The binder covered a largely helical surface of arabinogalactan endo-beta-1,4-galactanase, where aromatic and other nonpolar side chains lay among charged ones, with a short stretch of loop at one edge.

Target sequence: MAVRAKKMGFRIMIDFHYSDSWADPGKQTKPSAWARYDFNGLMKAVYDYTYDVMSGLKANGITPEWVQVGNETNNGMLWEDGRATNSMRNFAWLVNCGHDAVKAVSPQTKVIVHLSNGYDNALYRWIFDGITANGARFDVIACRCILLLRTGRI

Starting nanobody: QVQLVESGGGLVQAGGSLRLSCAASESPYFLSRMGWFRQAPGPEREFVATIHILVGRTYYRNSVKGRFTISRDNAKNTVYLQMNNMKPEDTAVYYCAAGPPSREFRPEEFDYWGQGTQVTVSS

Predicted complex (target, then binder):
Amino acid sequence: MAVRAKKMGFRIMIDFHYSDSWADPGKQTKPSAWARYDFNGLMKAVYDYTYDVMSGLKANGITPEWVQVGNETNNGMLWEDGRATNSMRNFAWLVNCGHDAVKAVSPQTKVIVHLSNGYDNALYRWIFDGITANGARFDVIACRCILLLRTGRI
Amino acid sequence: QVQLVESGGGLVQAGGSLRLSCAASESPYFLSRMGWFRQAPGPEREFVATIHILVGRTYYRNSVKGRFTISRDNAKNTVYLQMNNMKPEDTAVYYCAAGPPSREFRPEEFDYWGQGTQVTVSS
């Protein structure tokens, strides 16, 4: 999926779901290969997987402009460890594992925290305030209708 | 603002051991990686070791592999460098550093630096 993006004339975005199925606000199931990890093992798995995918793209001459670390993460990702209502800290740290892996390979690539809907200001404030308070590193919080927004301040 | 404070330096005989500590003023979860550099007489700081704070992945300068071990205690916001089987060429000022994620180990890649601690290995 990620490797299918064009090299010529078009911007490339990579979307990491961190799931064996399509991730959405109601379904953030861990990949089966990661299901038995404790939280430390899960963080290492997110970092290593993200790093390996990004390294493979770079080796093939592809540097994405944007990477989403998670998909539609309205209540976190990689449940239950990364369910934001259970632990905003865990969600923020999983974001950092993805972010740091992206930046280690491609420092210019922008990292997105992706939410499903741009019209829910309370959701944006809750996620932004919550993960920022817990040390999250990212360049943009966006929904699919404004994927090119840059905050610059984060 | 992140402040880094080294401790544990001193004089050791060749073949001996020292353990350096670096306490960070911020929670380690706000930092991507921390590490150690050293500077013998001369202008350049030499990479020694780094550790990723959340993941624990480590990297070492080849000349210290097997002798030095970097570790972290995130509850204490502290990174350690255990230096075993020390040699006279290990004599230097050792600096703690923190910075963004990278596969690069140049000093320019690190945003925060300690004041340094002297390590002297006598024959």
């Amino acid at each position: 999926m990620a490797v299918r993006a064009k090299k010529m004339g078009f911007r490339i975005m990579i979307d990491f779901h961190y799931s064996d199925s399509w991730a959405d606000p109601g379904k953030q199931t861990k990949p089966s290969a990661w299901a038995r990890y404790d939280f430390n093992g899960l963080m290492k798995a997110v970092y290593d997987y993200t790093y390996d995918v990004m390294s493979g793209l770079k080796a093939n001459g592809i540097t994405p402009e944007w990477v989403q670390v998670g998909n539609e993460t309205n209540n976190g990702m990689l449940w239950e460890d990364g369910r934001a209502t259970n632990s905003m800290r865990n969600f923020a740290w999983l974001v950092n594992c993805g972010h740091d892996a992206v930046k280690a390979v491609s420092p210019q690539t922008k990292v997105i925290v992706h939410l499903s809907n741009g019209y829910d200001n309370a959701l944006y404030r809750w996620i932004f305030d919550g993960i920022t308070a817990n040390g999250a590193r990212f360049d943009v919080i966006a929904c699919r209708c404004i994927l090119l927004l840059r905050t610059g301040r984060i | 603002q992140v402040q880094l404070v080294e401790s544990g330096g001193g004089l050791v005989q060749a073949g001996g051991s020292l353990r350096l500590s670096c306490a960070a003023s911020e929670s380690p979860y706000f930092l991507s990686r921390m590490g150690w550099f050293r500077q013998a007489p001369g202008p350049e700081r030499e990479f020694v070791a780094t550790i990723h704070i959340l993941v624990g992945r480590t990297y070492y300068r080849n000349s210290v592999k097997g002798r030095f071990t970097i570790s972290r205690d995130n509850a204490k916001n502290t990174v350690y460098l255990q230096m075993n089987n020390m040699k006279p060429e290990d004599t230097a000022v050792y600096y703690c550093a923190a910075g963004p994620p990278s596969r690069e180990f140049r000093p320019e890649e690190f945003d925060y630096w300690g004041q340094g601690t002297q390590v002297t290995v006598s024959s």

Every structure and outcome here was computed, and none was measured at the bench. Numbering is sequential along each chain, with no antibody scheme. Each trial mutated the best binder so far, called the template.

## Trial 1: positions 32 and 54

The mutations were S to N at position 32 in CDR1 and L to F at position 54 in CDR2. The serine had hydrogen-bonded to target D100 and R137, while the leucine lay against target M43, W93, N96 and C97. Against the starting design, the predicted outcome was a large loss. No reliable pose emerged, and the starting design stayed. Both side chains grew, so crowding was one possible cause.

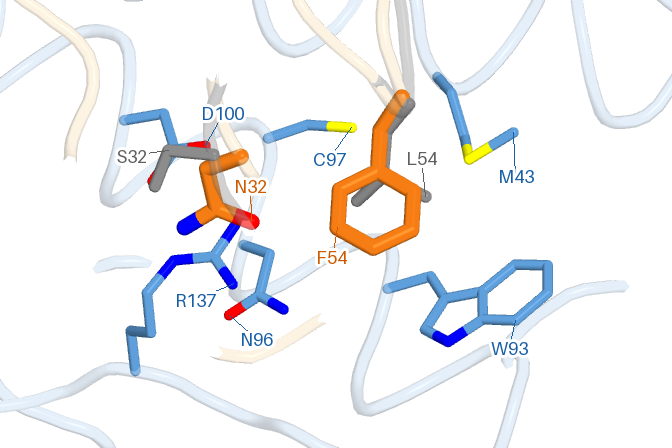
S to N at position 32 and L to F at position 54 are laid onto the earlier pose, with old side chains gray, new ones orange, and target M43, W93, N96, C97, D100 and R137 blue. Throughout, dashed lines are the polar contacts of just the one model drawn; a bond that most other predictions lack is treated as absent in the text.

## Trial 2: positions 54 and 101

L to M at position 54 came with P to E at position 101 in CDR3. The leucine had covered the patch around target W93, and the proline had touched target D100, K103 and A104. In the model, the pair appeared to improve binding, and it became the template.

Binder M54 rested on target W93, N96 and C97. Binder E101 lay against target Y47, D100 and A104, and both it and binder R103 gained hydrogen bonds to that tyrosine. Glutamate can accept a bond from a tyrosine hydroxyl, which may have helped, but neither mutation was tested alone here.

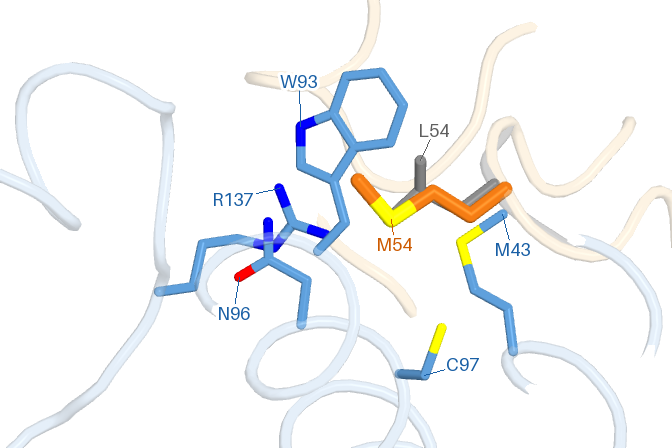
L to M at position 54 is shown with target M43, W93, N96, C97 and R137.

## Trial 3: position 28

P to M at position 28 replaced a CDR1 residue with no lasting target contact. The mutation favored predicted binding and was carried forward. Methionine made no lasting contact either, while binder Y29 lost a backbone hydrogen bond to target R137 and binder M54 left target N96. The contacts did not explain the gain, though removing proline may have relaxed the loop.

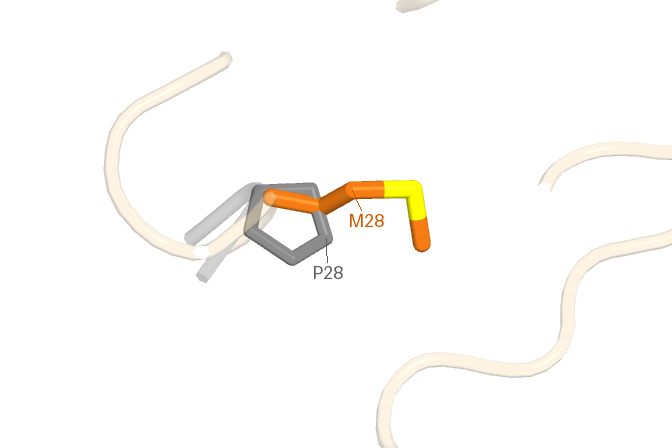
P to M at position 28 is shown, with no target residue near enough to draw.

## Trial 4: position 54

M to L at position 54 restored the original residue where methionine now touched target M43 and W93. Predicted binding dropped sharply, and the binder could not be placed with confidence. In this template, an unbranched, flexible chain may have fitted more easily.

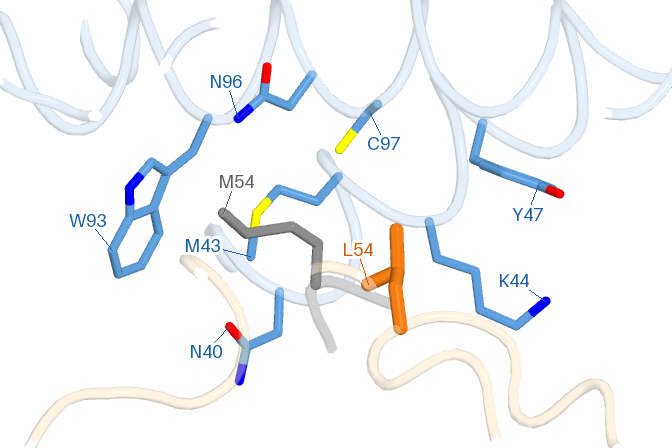
M to L at position 54 is shown among target residues including M43, W93 and C97.

## Trial 5: position 32

S to N at position 32, now alone, replaced the hydroxyl bonded to target D100 and R137. Relative to the template, the computed result was a heavy loss, with no dependable pose. Asparagine can also hydrogen-bond, so serine's short reach probably mattered as well as its polarity.

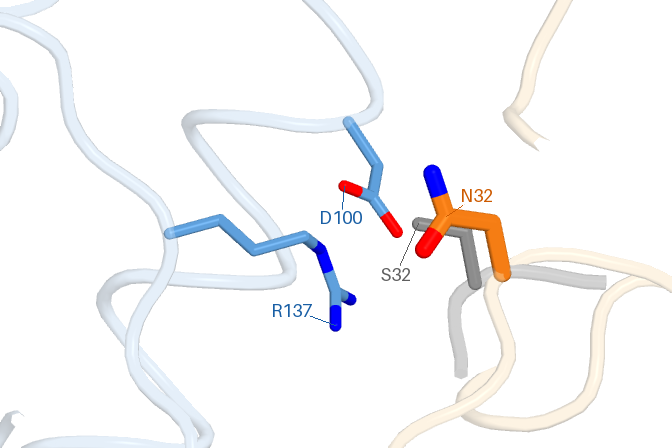
S to N at position 32 is shown beside target D100 and R137.

## Trial 6: positions 29 and 54

Y to M at position 29 in CDR1 accompanied M to L at position 54. Both old residues had touched target W93, and the methionine also reached target M43. The pair appeared to leave the modelled binder far worse at binding. Its pose was uncertain, and methionine at 29 evidently did not offset the cost of leucine in this template.

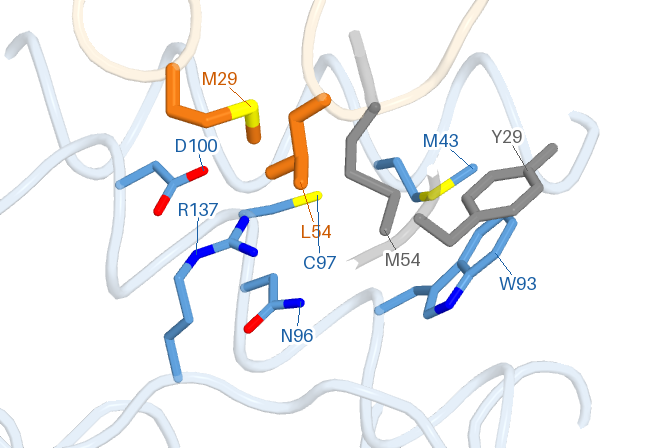
Y to M at position 29 and M to L at position 54 are shown near target M43, W93 and C97.

## Trial 7: position 30

F to S at position 30 removed a CDR1 ring that had rested on target N134 and G135. The predicted influence on binding was neutral, and the template stayed. Serine only grazed target R137, while binder H52 gained contact with target Y47 and binder M54 lost target M43. The ring seemed to contribute little.

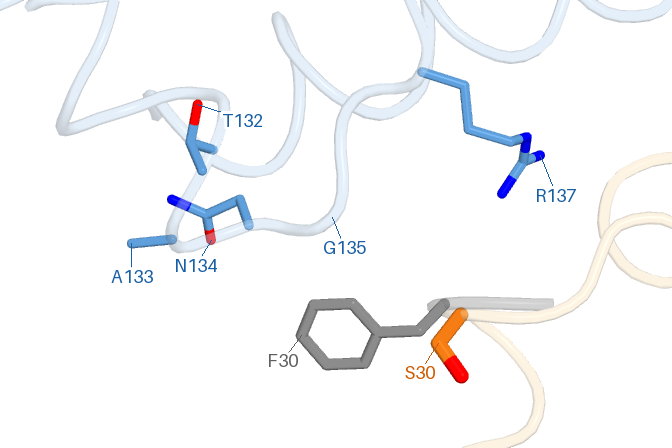
F to S at position 30 is shown with target A133, N134, G135 and R137.

## Trial 8: position 29

Y to D at position 29 put a short acid where the ring had leaned on target W93. Predicted binding stayed level, so the mutation was not kept. Aspartate still touched that tryptophan, suggesting that the contact did not require an aromatic partner.

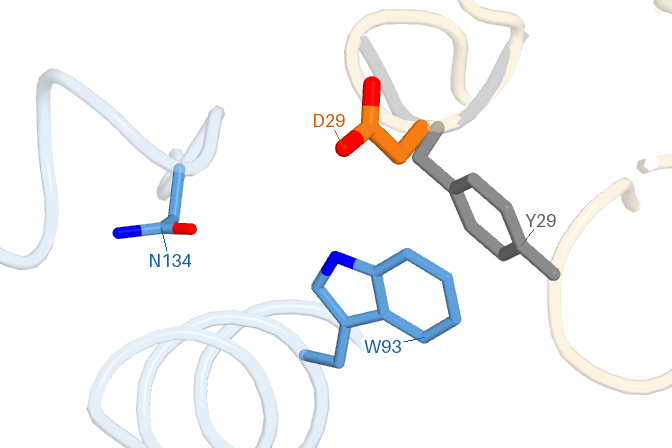
Y to D at position 29 is shown beside target W93 and N134.

## Trial 9: positions 32, 52 and 57

This trial combined S to W at position 32 with two CDR2 mutations, H to R at position 52 and R to H at position 57. Serine and histidine had both hydrogen-bonded to target D100, while arginine had lain on target Y47 and formed a salt bridge with target D48. The predicted outcome was a large loss against the template. No trustworthy pose remained. Crowding around target D100 was plausible, but no single mutation could be blamed.

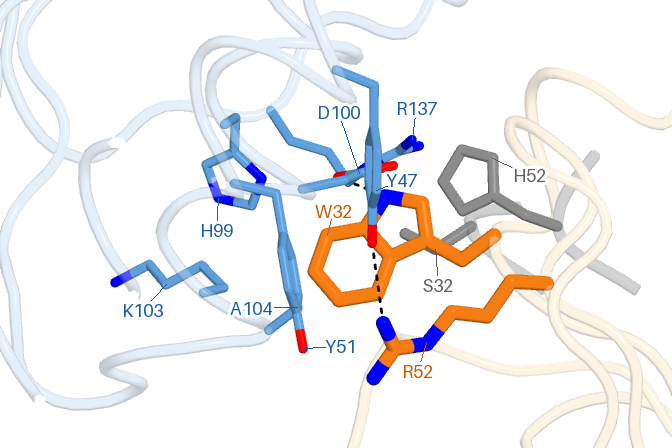
S to W at position 32 and H to R at position 52 are shown near target Y47, D100 and R137.

## Trial 10: position 30

F to T at position 30 again took the ring off target N134 and G135. The model rated binding no better or worse, and phenylalanine stayed. Threonine just brushed target R137, and binder H52 picked up target Y47. As with serine, the loop contacts looked dispensable.

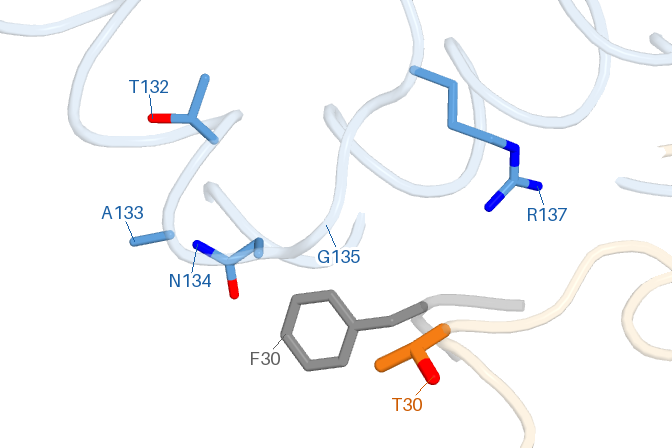
F to T at position 30 is shown with target A133, N134, G135 and R137.

## Trial 11: position 55

V to F at position 55 enlarged a CDR2 residue nestled against target M43, K44 and Y47. The mutation strongly disfavored predicted binding and left no convincing pose. There was probably too little room against this helix for a ring.

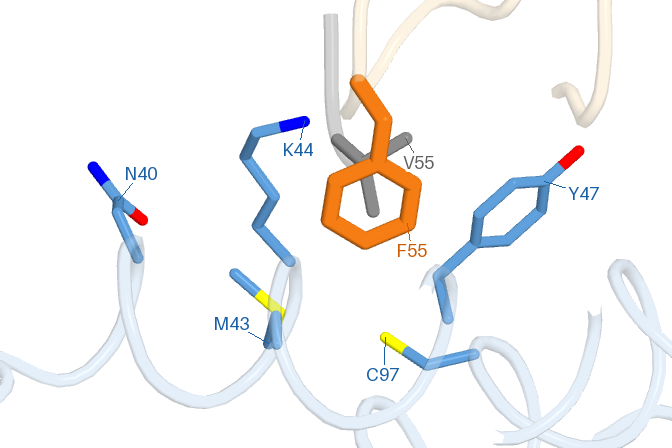
V to F at position 55 is shown with target N40, M43, K44, Y47 and C97.

## Trial 12: positions 29, 30 and 32

CDR1 received Y to H at position 29, F to L at position 30 and S to I at position 32. On the target, the tyrosine had touched W93, the phenylalanine N134 and G135, and the serine D100 and R137. Computed binding fell steeply.

Histidine kept the contact with target W93, leucine found no steady partner, and binder M54 lost target M43. Isoleucine leaned on target R137 without serine's hydrogen bonds. Their loss was the likeliest cause, since positions 29 and 30 had tolerated other changes, but it was not isolated.

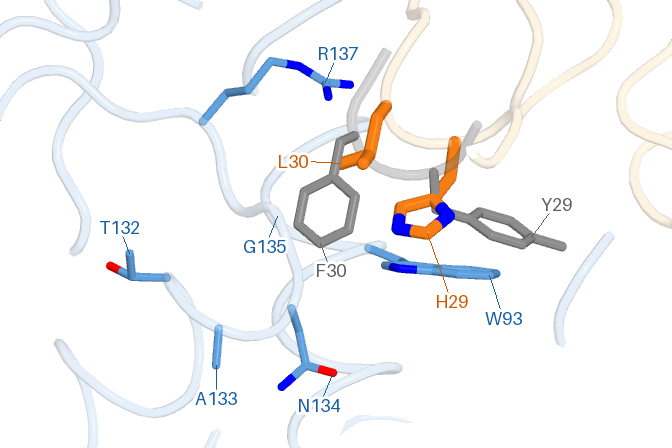
Y to H at position 29 and F to L at position 30 are shown near target W93, N134, G135 and R137.

## Trial 13: positions 29, 31 and 32

The mutations were Y to L at position 29, L to T at position 31 and S to R at position 32. The tyrosine had lain on target W93, the leucine had skimmed target R137, and the serine had bridged target D100 and R137. Compared with the template, the prediction was a large loss, without a reliable pose. A long cation beside target R137 may have brought both crowding and repulsion.

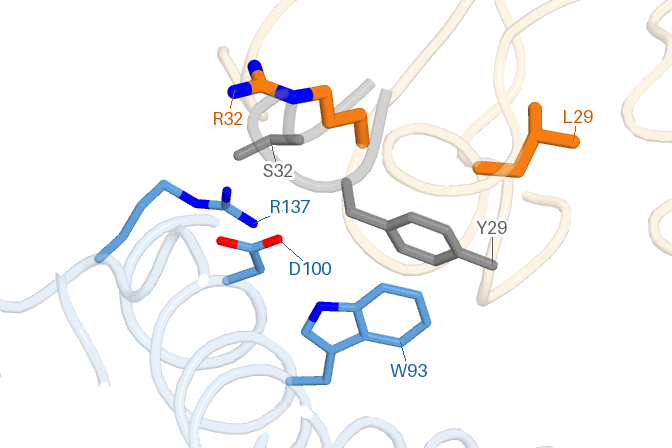
Y to L at position 29 and S to R at position 32 are shown with target W93, D100 and R137.

## Trial 14: positions 54, 55 and 101

M to I at position 54 and V to S at position 55 came with E to P at position 101. The CDR2 pair had covered target M43, K44, Y47 and W93, and the glutamate had hydrogen-bonded to target Y47. In the model, binding appeared much worse, and the pose was unresolved. Poorer nonpolar packing and the missing carboxylate could each have contributed.

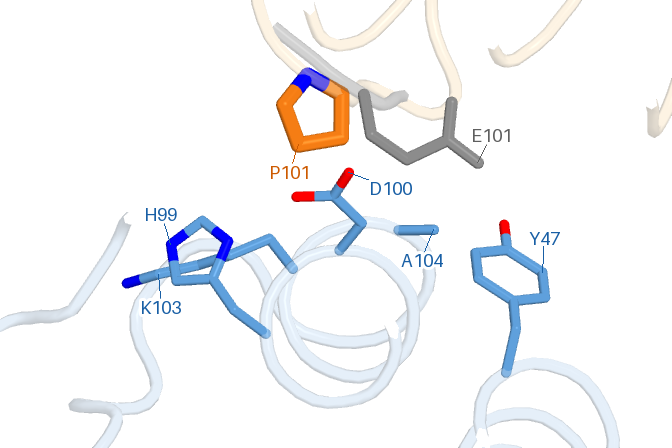
E to P at position 101 is shown near target Y47, D100, K103 and A104.

## Trial 15: positions 29, 54 and 57

Y to M at position 29 and M to L at position 54 returned, with R to A at position 57. On the target, the tyrosine had touched W93, the methionine M43 and W93, and the arginine Y47 and, through its salt bridge, D48. Together the mutations favored predicted binding, and this became the template.

Binder M29 lay on target W93, binder L54 met target M43, W93 and C97, and binder A57 had no persistent contact. Only the alanine distinguished this design from trial 6, so it made the difference in this background, despite costing a salt bridge. The contacts did not show why, although removing arginine's bulk may have let CDR2 settle with leucine.

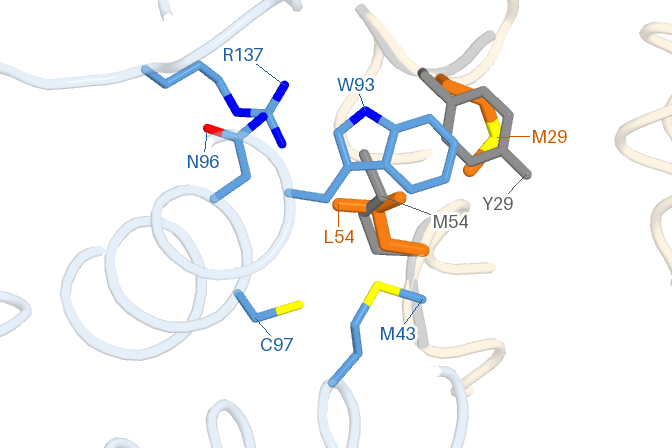
Y to M at position 29 and M to L at position 54 are shown with target M43, W93, N96, C97 and R137.

## Trial 16: positions 31, 32 and 54

L to A at position 31, S to V at position 32 and L to M at position 54 were made together. Binder L31 had lightly touched target R137, the serine had bonded to target D100 and R137, and binder L54 had covered target M43, W93 and C97. Predicted binding dropped a long way, with no credible pose. Valine's lack of a hydroxyl was one possible reason among the three changes.

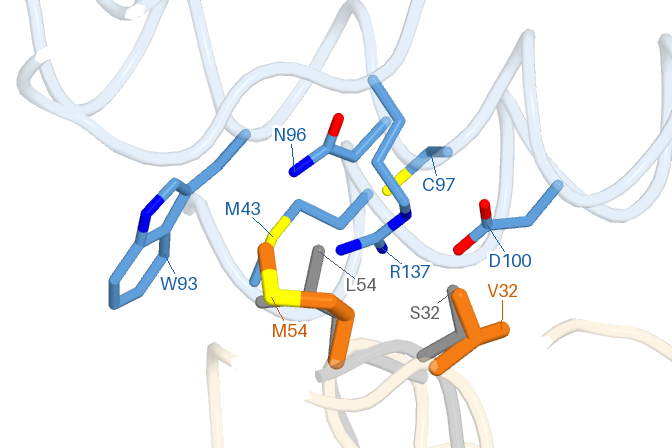
S to V at position 32 and L to M at position 54 are shown near target M43, W93, D100 and R137.

## Trial 17: positions 32 and 100

S to P at position 32 was paired with P to D at position 100 in CDR3. The serine had linked target D100 and R137, whereas binder P100 had no regular target contact. The computed outcome against the template was a large loss. Binder P32 rested on target R137 without hydrogen bonding, and the new aspartate found no steady partner. The missing hydroxyl or altered loop shapes may have been responsible.

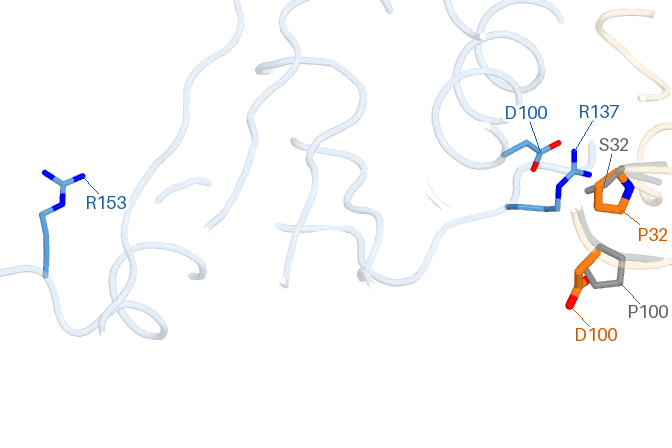
S to P at position 32 and P to D at position 100 are shown with target D100, R137 and R153.

## The final design and what the predictions favored

The best design came from trial 15 and was predicted to bind far better than the start. It carried P to M at position 28, Y to M at position 29, R to A at position 57 and P to E at position 101, with position 54 back at leucine.

Final sequence: QVQLVESGGGLVQAGGSLRLSCAASESMMFLSRMGWFRQAPGPEREFVATIHILVGATYYRNSVKGRFTISRDNAKNTVYLQMNNMKPEDTAVYYCAAGPESREFRPEEFDYWGQGTQVTVSS

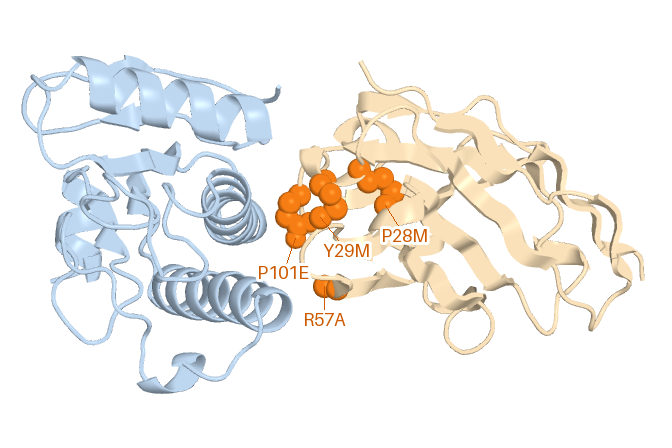
The final complex is shown with the target pale blue, the binder pale orange and side chains that differ from the start as orange spheres.

The predictions favored a compact polar center, with binder S32 hydrogen-bonding to target D100 and R137 and binder H52 also engaging that aspartate. Beside it, they favored nonpolar packing, with leucine or methionine at 54 against target M43 and W93 and a small valine at 55 against target K44 and Y47. The choice at 54 depended on context: with arginine at 57, methionine won the direct comparison, while leucine did well alongside methionine at 29 and alanine at 57. In CDR3, the preferred designs had binder E101 and R103 hydrogen-bonding to target Y47, with the arginine also reaching target Y51.

Binder positions 29 and 30 were tolerant, methionine was preferred to proline at 28, and the salt bridge from 57 was dispensable. The predictions argued most clearly against a bulky ring at 55 and against replacing serine at 32, since every variant that lost it fared far worse.